Mutating a minibinder against tRNA-specific adenosine deaminase

An isoleucine on a helix near the target's C-terminus stands out at this site, its hydrocarbon side chain flanked in sequence by lysines. The target is tRNA-specific adenosine deaminase from Tissierellales, and a 63-residue minibinder meets it with its first and third helices. All structures and effects here are model predictions, untested by experiment.

Target sequence: MDEHFMKEALKEAKYAYELLEVPVGAIIVYDGKIIGRGHNKVETLKNSLSHAEIIAIDEASKSMDAWRLIDSTMYVTLEPCAMCAGAIVNSRIKRLVIGSLDPKRGCAGSLINIVNHPSLNHRVEVETGILEKECTEILQNFFKELRKIKEINHSKSLDK

Starting binder: QRAYELIARYLKREDRALHVEFAAILAAVDRGDPGAEAALDRILERVFERYGEYFDRLYDDYQ

Structure prediction before any mutation:
């Protein structure tokens, strides 16, 4: 069930939140089983490639002993950026389920369409809005707290 | 309050010695210990001197 698997992606996003990472989580499902999990680790690993989707794809490929993740579904809490949209297409993922859209950077239709662009050699089926409120709230809460940290820092600077 | 928890989790990952000091001071503030709020102010200056640019970049990069 899509809501069940999106809840698992949200658990991954929560791990990222607890590490002061942008709280994005992703899982990949094949034959009703989770074969890969990931959450954002860009700051932790100091690596611009360490997005939730890339980490999940890497784990799923190892689990399947294959680079083609045919007939698999990815659940991701935030619409993939251009890098991850390309990786999703390249990995031959069949279906992408998105919690929250990203108007500024989303490449599954918001900013541009990469995941199912008609000229590419693989087109991903897209569904949006699964647990949208929860997926949006975790991001909003994270950046609210970062703003508080920034305000504390600026208050200290002005006092000096 | 939640902001201080996030700072503490960041320090636990990046600077264990400063984390230990910061966590102890937060606990002292929570208890109402004399001088704890002044100690919090001083350690926040140290935290932001070392890591303030990181917190700013994290926020700004997402915007």
């Amino acid at each position: 069930m899509d809501e069940h698997f999106m809840k698992e992606a949200l658990k991954e996003a929560k791990y990222a939140y607890e590490l002061l990472e942008v709280p994005v989580g992703a899982i990949i499902v094949y034959d009703g089983k989770i074969i890969g999990r990931g959450h954002n680790k860009v700051e932790t690993l100091k690596n611009s490639l360490s997005h939730a989707e890339i980490i999940a794809i890497d784990e799923a490929s190892k689990s399947m002993d294959a680079w083609r993740l045919i007939d698999s579904t990815m659940y991701v809490t935030l619409e993939p950026c251009a890098m991850c949209a390309g990786a999703i297409v390249n990995s031959r993922i069949k279906r992408l389920v998105i919690g929250s859209l990203d108007p500024k950077r989303g490449c599954a239709g918001s900013l541009i369409n990469i995941v199912n662009h008609p000229s590419l050699n693989h087109r991903v089926e897209v569904e949006t809005g699964i647990l949208e409120k929860e997926c949006t709230e975790i991001l909003q809460n994270f950046f609210k707290e970062l703003r508080k940290i920034k305000e504390i820092n600026h208050s200290k600077s002005l006092d000096k | 309050q939640r902001a201080y928890e996030l700072i503490a989790r960041y320090l636990k990952r990046e600077d264990r010695a400063l984390h230990v000091e910061f966590a102890a001071i937060l606990a002292a503030v929570d208890r109402g210990d004399p001088g704890a709020e002044a100690a919090l102010d001083r350690i926040l200056e140290r935290v932001f001197e070392r890591y303030g640019e990181y917190f700013d970049r994290l926020y700004d990069d997402y915007q």

Each candidate is made from, and compared with, the best design so far. Residues belong to the binder unless marked as the target's.

Candidate 1 puts serine in place of Phe48 in helix 3, and predicted binding deteriorates. The ring lies against target Ile149, Ile152 and Asn153, a patch that small, polar serine probably cannot cover. No reliable pose emerges, and the starting design stays.

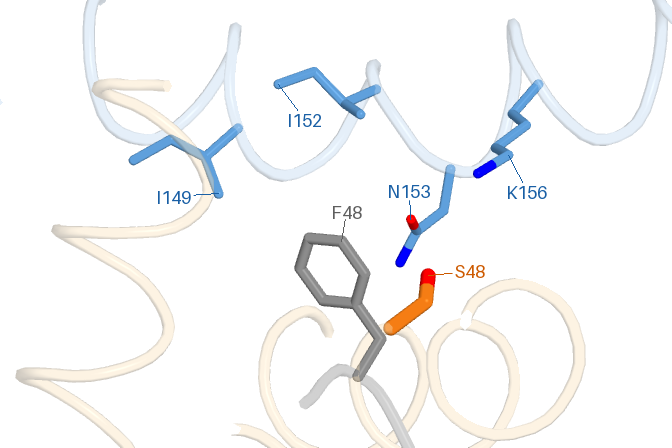
Serine in place of Phe48 near target Ile149, Ile152 and Asn153, with the old side chain gray, the new one orange and target residues blue. Throughout, dashed lines are the polar contacts of just the one model drawn; some don't hold up in repeat predictions, and the text doesn't count them.

Candidate 2, phenylalanine in place of Ala3 in helix 1, is in a word worse for predicted binding. Alanine's backbone hydrogen-bonds to target Glu145. A bulky ring may crowd this spot, though the new pose is uncertain.

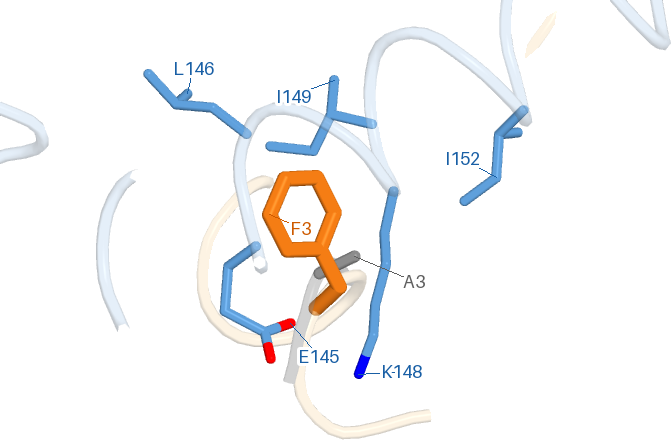
Phenylalanine in place of Ala3, overlaid on the earlier pose, near target Glu145, Lys148 and Ile149.

Candidate 3 has alanine in place of Leu58 and isoleucine in place of Gln63, and the predicted effect is detrimental. Leu58 in helix 3 rests against target Leu20, Glu43 and Leu146, while terminal Gln63 makes a backbone hydrogen bond to target Lys104. Alanine may leave a cavity, but the pose is unreliable and neither mutation is isolated.

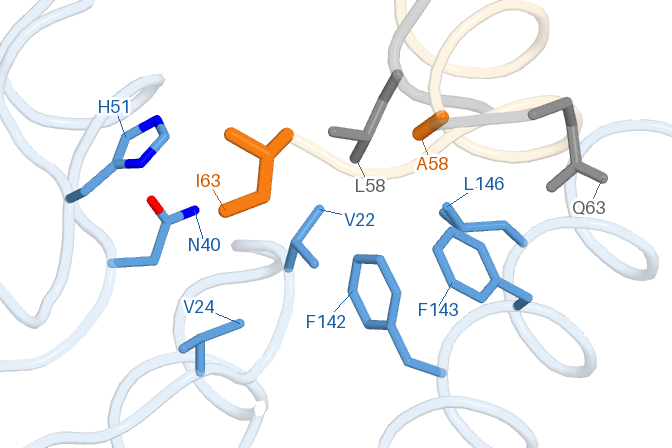
Alanine in place of Leu58 and isoleucine in place of Gln63, with target Val22, Phe142, Phe143 and Leu146.

For candidate 4, phenylalanine in place of Glu45 in helix 3, the takeaway is that predicted binding holds steady. A salt bridge to target Lys160 becomes packing against the same lysine, apparently an even trade. Glu45 stays.

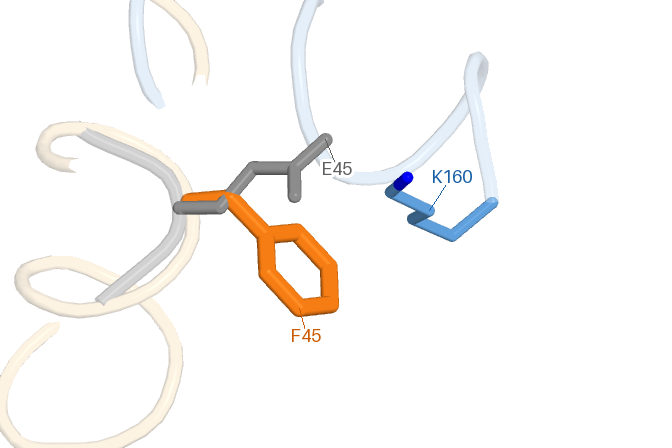
Phenylalanine in place of Glu45 beside target Lys160.

Candidate 5, tyrosine in place of Leu6 and glutamate in place of Arg13, comes out far worse in the model. In helix 1, Leu6 touches target Tyr17, Leu20 and Glu145. Arg13 pairs with target Glu21 and hydrogen-bonds to the target's Thr44 and Leu19 backbone. Crowding or charge repulsion could be responsible, but no dependable pose distinguishes them.

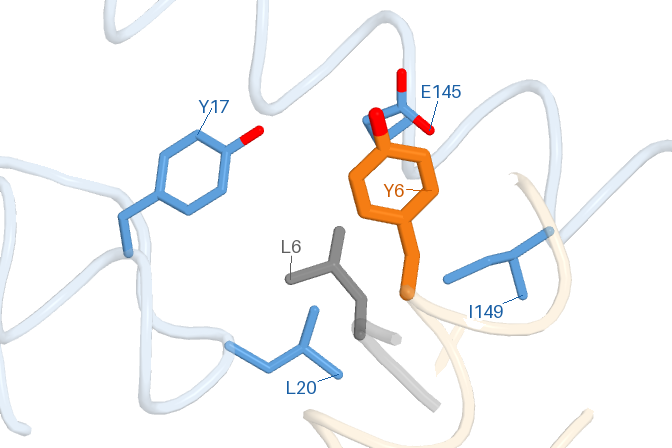
Tyrosine in place of Leu6, overlaid on the earlier pose, near target Tyr17, Leu20 and Glu145.

Candidate 6 puts isoleucine in place of Ala3 and alanine in place of Leu58, with a strongly detrimental predicted effect. It adds bulk near target Glu145 and again shortens the side chain facing target Leu20 and Leu146. Either could contribute, and the binder's placement is unresolved.

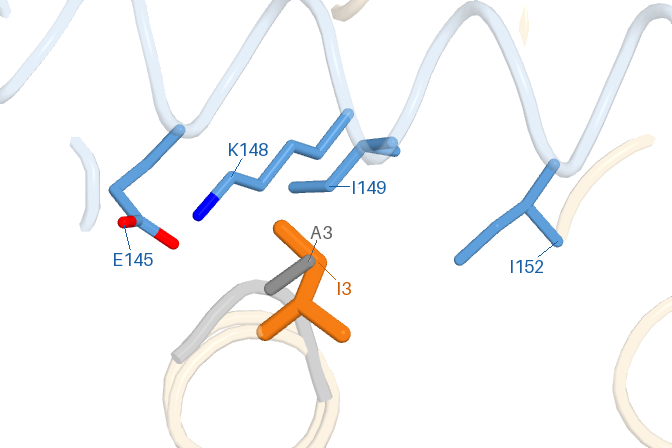
Isoleucine in place of Ala3 near target Glu145, Lys148, Ile149 and Ile152.

With candidate 7, methionine in place of Leu58, predicted binding improves. Methionine keeps the contacts with target Leu20, Glu43 and Leu146 and also reaches target Glu21 and Phe142. Its longer, flexible chain probably fits this largely hydrophobic pocket more closely than branched leucine. Asp56 also gains packing against target Lys150. This becomes the best design so far.

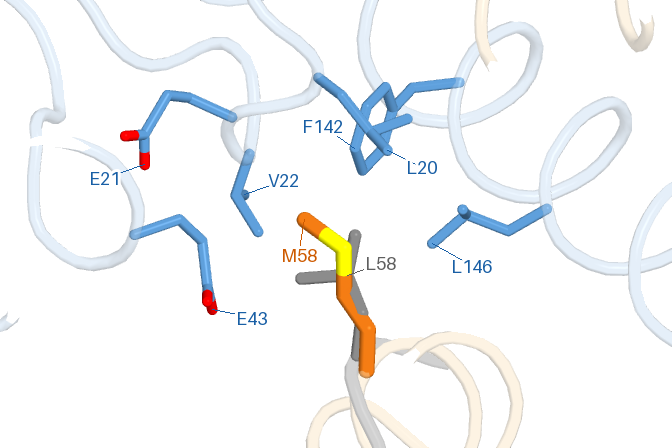
Methionine in place of Leu58 among target Leu20, Glu21, Glu43, Phe142 and Leu146.

Candidate 8, arginine in place of Glu45, is in a word neutral for predicted binding. Glu45 has no stable partner in the current design, whereas arginine lies along target Lys156 and hydrogen-bonds to its backbone. Met58 loses target Glu21, perhaps offsetting that gain. The mutation is not kept.

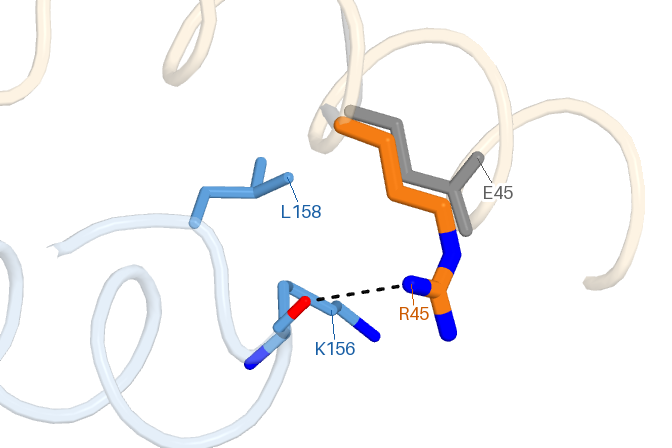
Arginine in place of Glu45 near target Lys156 and Leu158.

The computed effect of candidate 9, asparagine in place of Phe48, is strongly detrimental. No trustworthy pose replaces the ring's fit against target Ile149, Ile152 and Asn153. Together with the serine result, this suggests that the patch needs a large nonpolar partner.

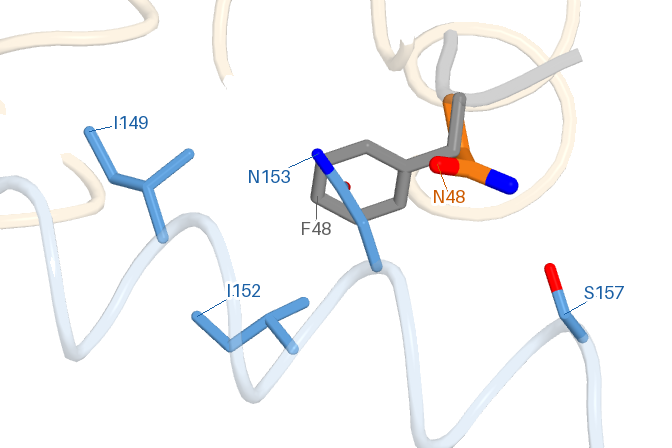
Asparagine in place of Phe48 near target Ile149, Ile152 and Asn153.

Candidate 10 has histidine in place of Arg9, glycine in place of Arg13, serine in place of Asp56 and valine in place of Tyr62, and predicted binding deteriorates sharply. The arginines form salt bridges with target Glu18 and Glu21, Asp56 meets target Lys150 and His154, and Tyr62 covers target Val22 and Phe143. With so much changed and the pose uncertain, the loss cannot be assigned.

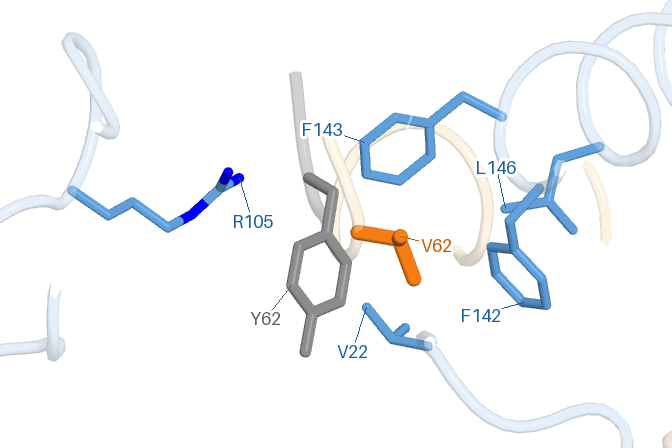
Valine in place of Tyr62 near target Val22, Arg105 and Phe143.

Candidate 11, glutamine in place of Tyr59 in helix 3, is predicted to be far worse. Tyrosine lies across target Leu146, Arg147 and Lys150. Glutamine instead touches target Phe143 and hydrogen-bonds to target Lys150, which loses its contacts with Asp56 and Asp60. Asp61 also comes near the like-charged target Glu43. The broad ring seems to hold this end of the helix in position.

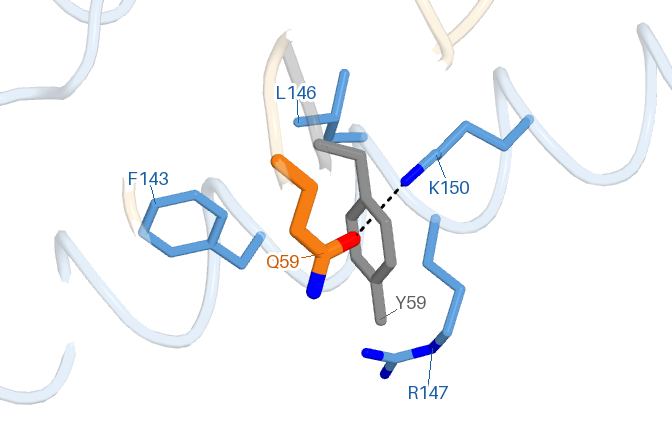
Glutamine in place of Tyr59 among target Phe143, Leu146, Arg147 and Lys150.

Candidate 12 combines proline in place of Ala3, lysine in place of Glu14, leucine in place of Met58 and arginine in place of Gln63, and the predicted effect is detrimental. Proline reaches target Lys148 and Ile152, and Arg63 keeps the backbone bond to target Lys104. However, Lys14 turns a salt bridge with target Lys46 into a meeting of like charges, and Leu58 gives up target Glu21 and Phe142. Both are plausible costs, though neither is isolated here.

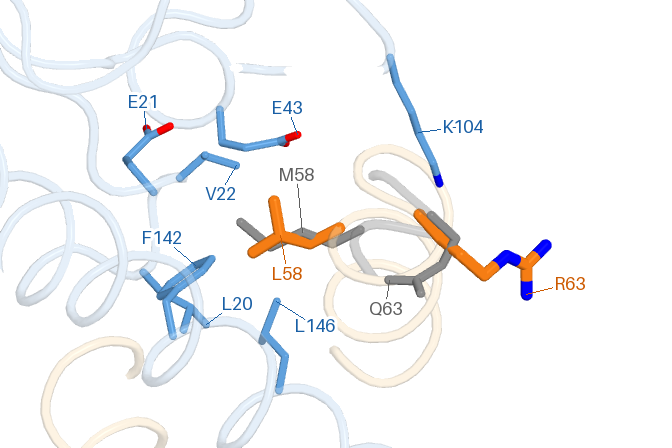
Leucine in place of Met58 and arginine in place of Gln63, with target Leu20, Glu21, Lys104 and Phe142.

For candidate 13, isoleucine in place of Ala3 and leucine in place of Tyr4, the takeaway is that predicted binding falls steeply. Isoleucine gains target Lys148, Ile149 and Ile152, but Leu4 loses tyrosine's contact with target Ile152. Arg2 and Ile7 also come away from target Glu145 and Ile149, suggesting that helix 1 sits less well.

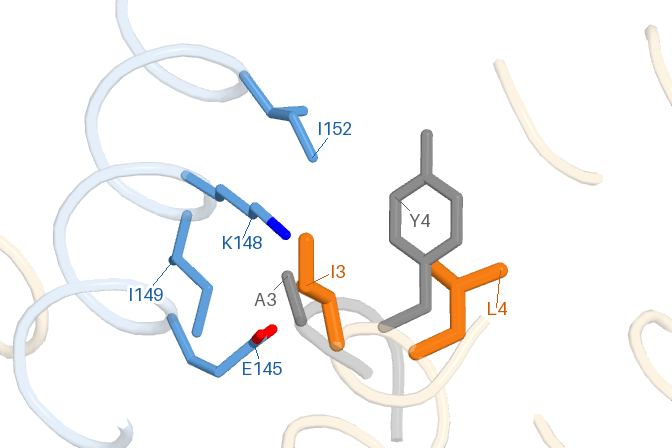
Isoleucine in place of Ala3 and leucine in place of Tyr4 near target Lys148, Ile149 and Ile152.

Candidate 14 has proline in place of Ala3, glutamate in place of Lys12, aspartate in place of Glu53 and phenylalanine in place of Tyr54, and the prediction is, in a word, better. Proline, often tolerated at a helix start, trades the backbone bond to target Glu145 for packing against target Lys148 and Ile152. Phe54 still touches target Glu43 but loses the hydrogen bond, while positions 12 and 53 have no lasting target contact. No single mutation can be credited, and all four carry forward.

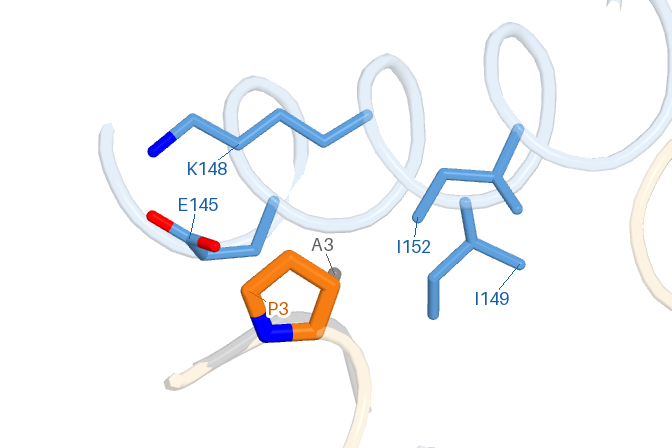
Proline in place of Ala3 near target Glu145, Lys148 and Ile152.

The predicted effect of candidate 15, serine in place of Gln1 and glycine in place of Ala36, is favorable. Neither the N-terminal residue nor position 36 in helix 3 steadily touches the target, before or after. Arg13 gains packing against target Glu43, and Arg9 loses its salt bridge to target Glu18. These contacts do not explain the gain, but this becomes the best design so far.

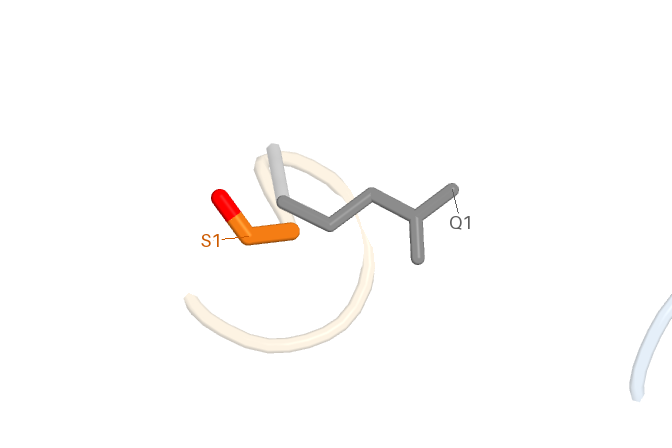
Serine in place of Gln1, with no target residue near enough to draw.

With candidate 16, glutamate in place of Tyr10 in helix 1, predicted binding deteriorates greatly. Tyrosine covers target Leu20, whereas glutamate only grazes target Leu19 and Leu20. A carboxylate is probably a poor partner for these nonpolar side chains.

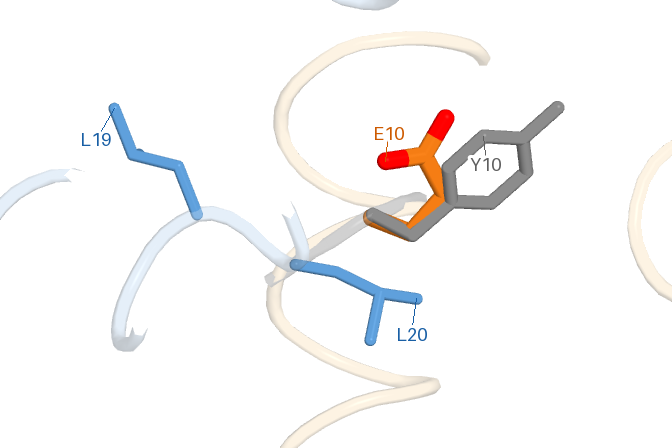
Glutamate in place of Tyr10 beside target Leu19 and Leu20.

Candidate 17, tyrosine in place of Asp60 in helix 3, comes out worse in the model. The salt bridge to target Lys150 gives way to a hydrogen bond and packing, and Asp56 loses contact with that lysine. Charge pairing appears to be worth more here than added surface, and Asp60 stays.

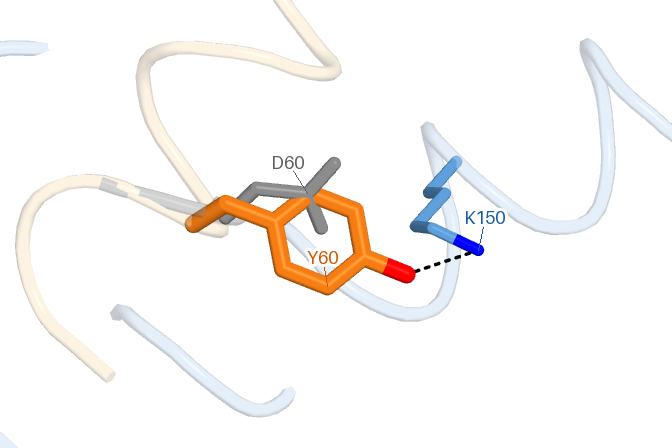
Tyrosine in place of Asp60 beside target Lys150.

The best design overall is candidate 15, with a confidently modelled interface and far better predicted binding than the start. It carries Ser1, Pro3, Glu12, Gly36, Asp53, Phe54 and Met58.

Final binder: SRPYELIARYLEREDRALHVEFAAILAAVDRGDPGGEAALDRILERVFERYGDFFDRMYDDYQ

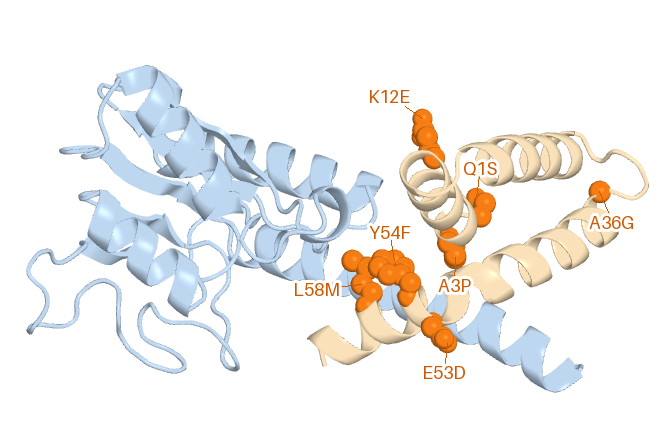
The final complex, with the target pale blue, the binder pale orange and side chains that differ from the start as orange spheres.

The predictions favor broad nonpolar coverage of this target: Phe48 against target Ile149 and Ile152, Tyr10 over target Leu20, Tyr59 along target Leu146 and Arg147, and flexible Met58 reaching target Phe142. Around that core they favor complementary charges, most clearly Asp60 with target Lys150. Arg13 with target Glu21 and Glu14 with target Lys46 fit the same picture, though they change only alongside other mutations.

Position 45 tolerates acidic, basic or aromatic side chains. Position 3 accommodates alanine or, in some combinations, proline, while every candidate with a bulkier residue there fares worse. The predictions argue against replacing the core aromatics with smaller polar residues, shortening the side chain at position 58, or setting like charges against the target's charged rim.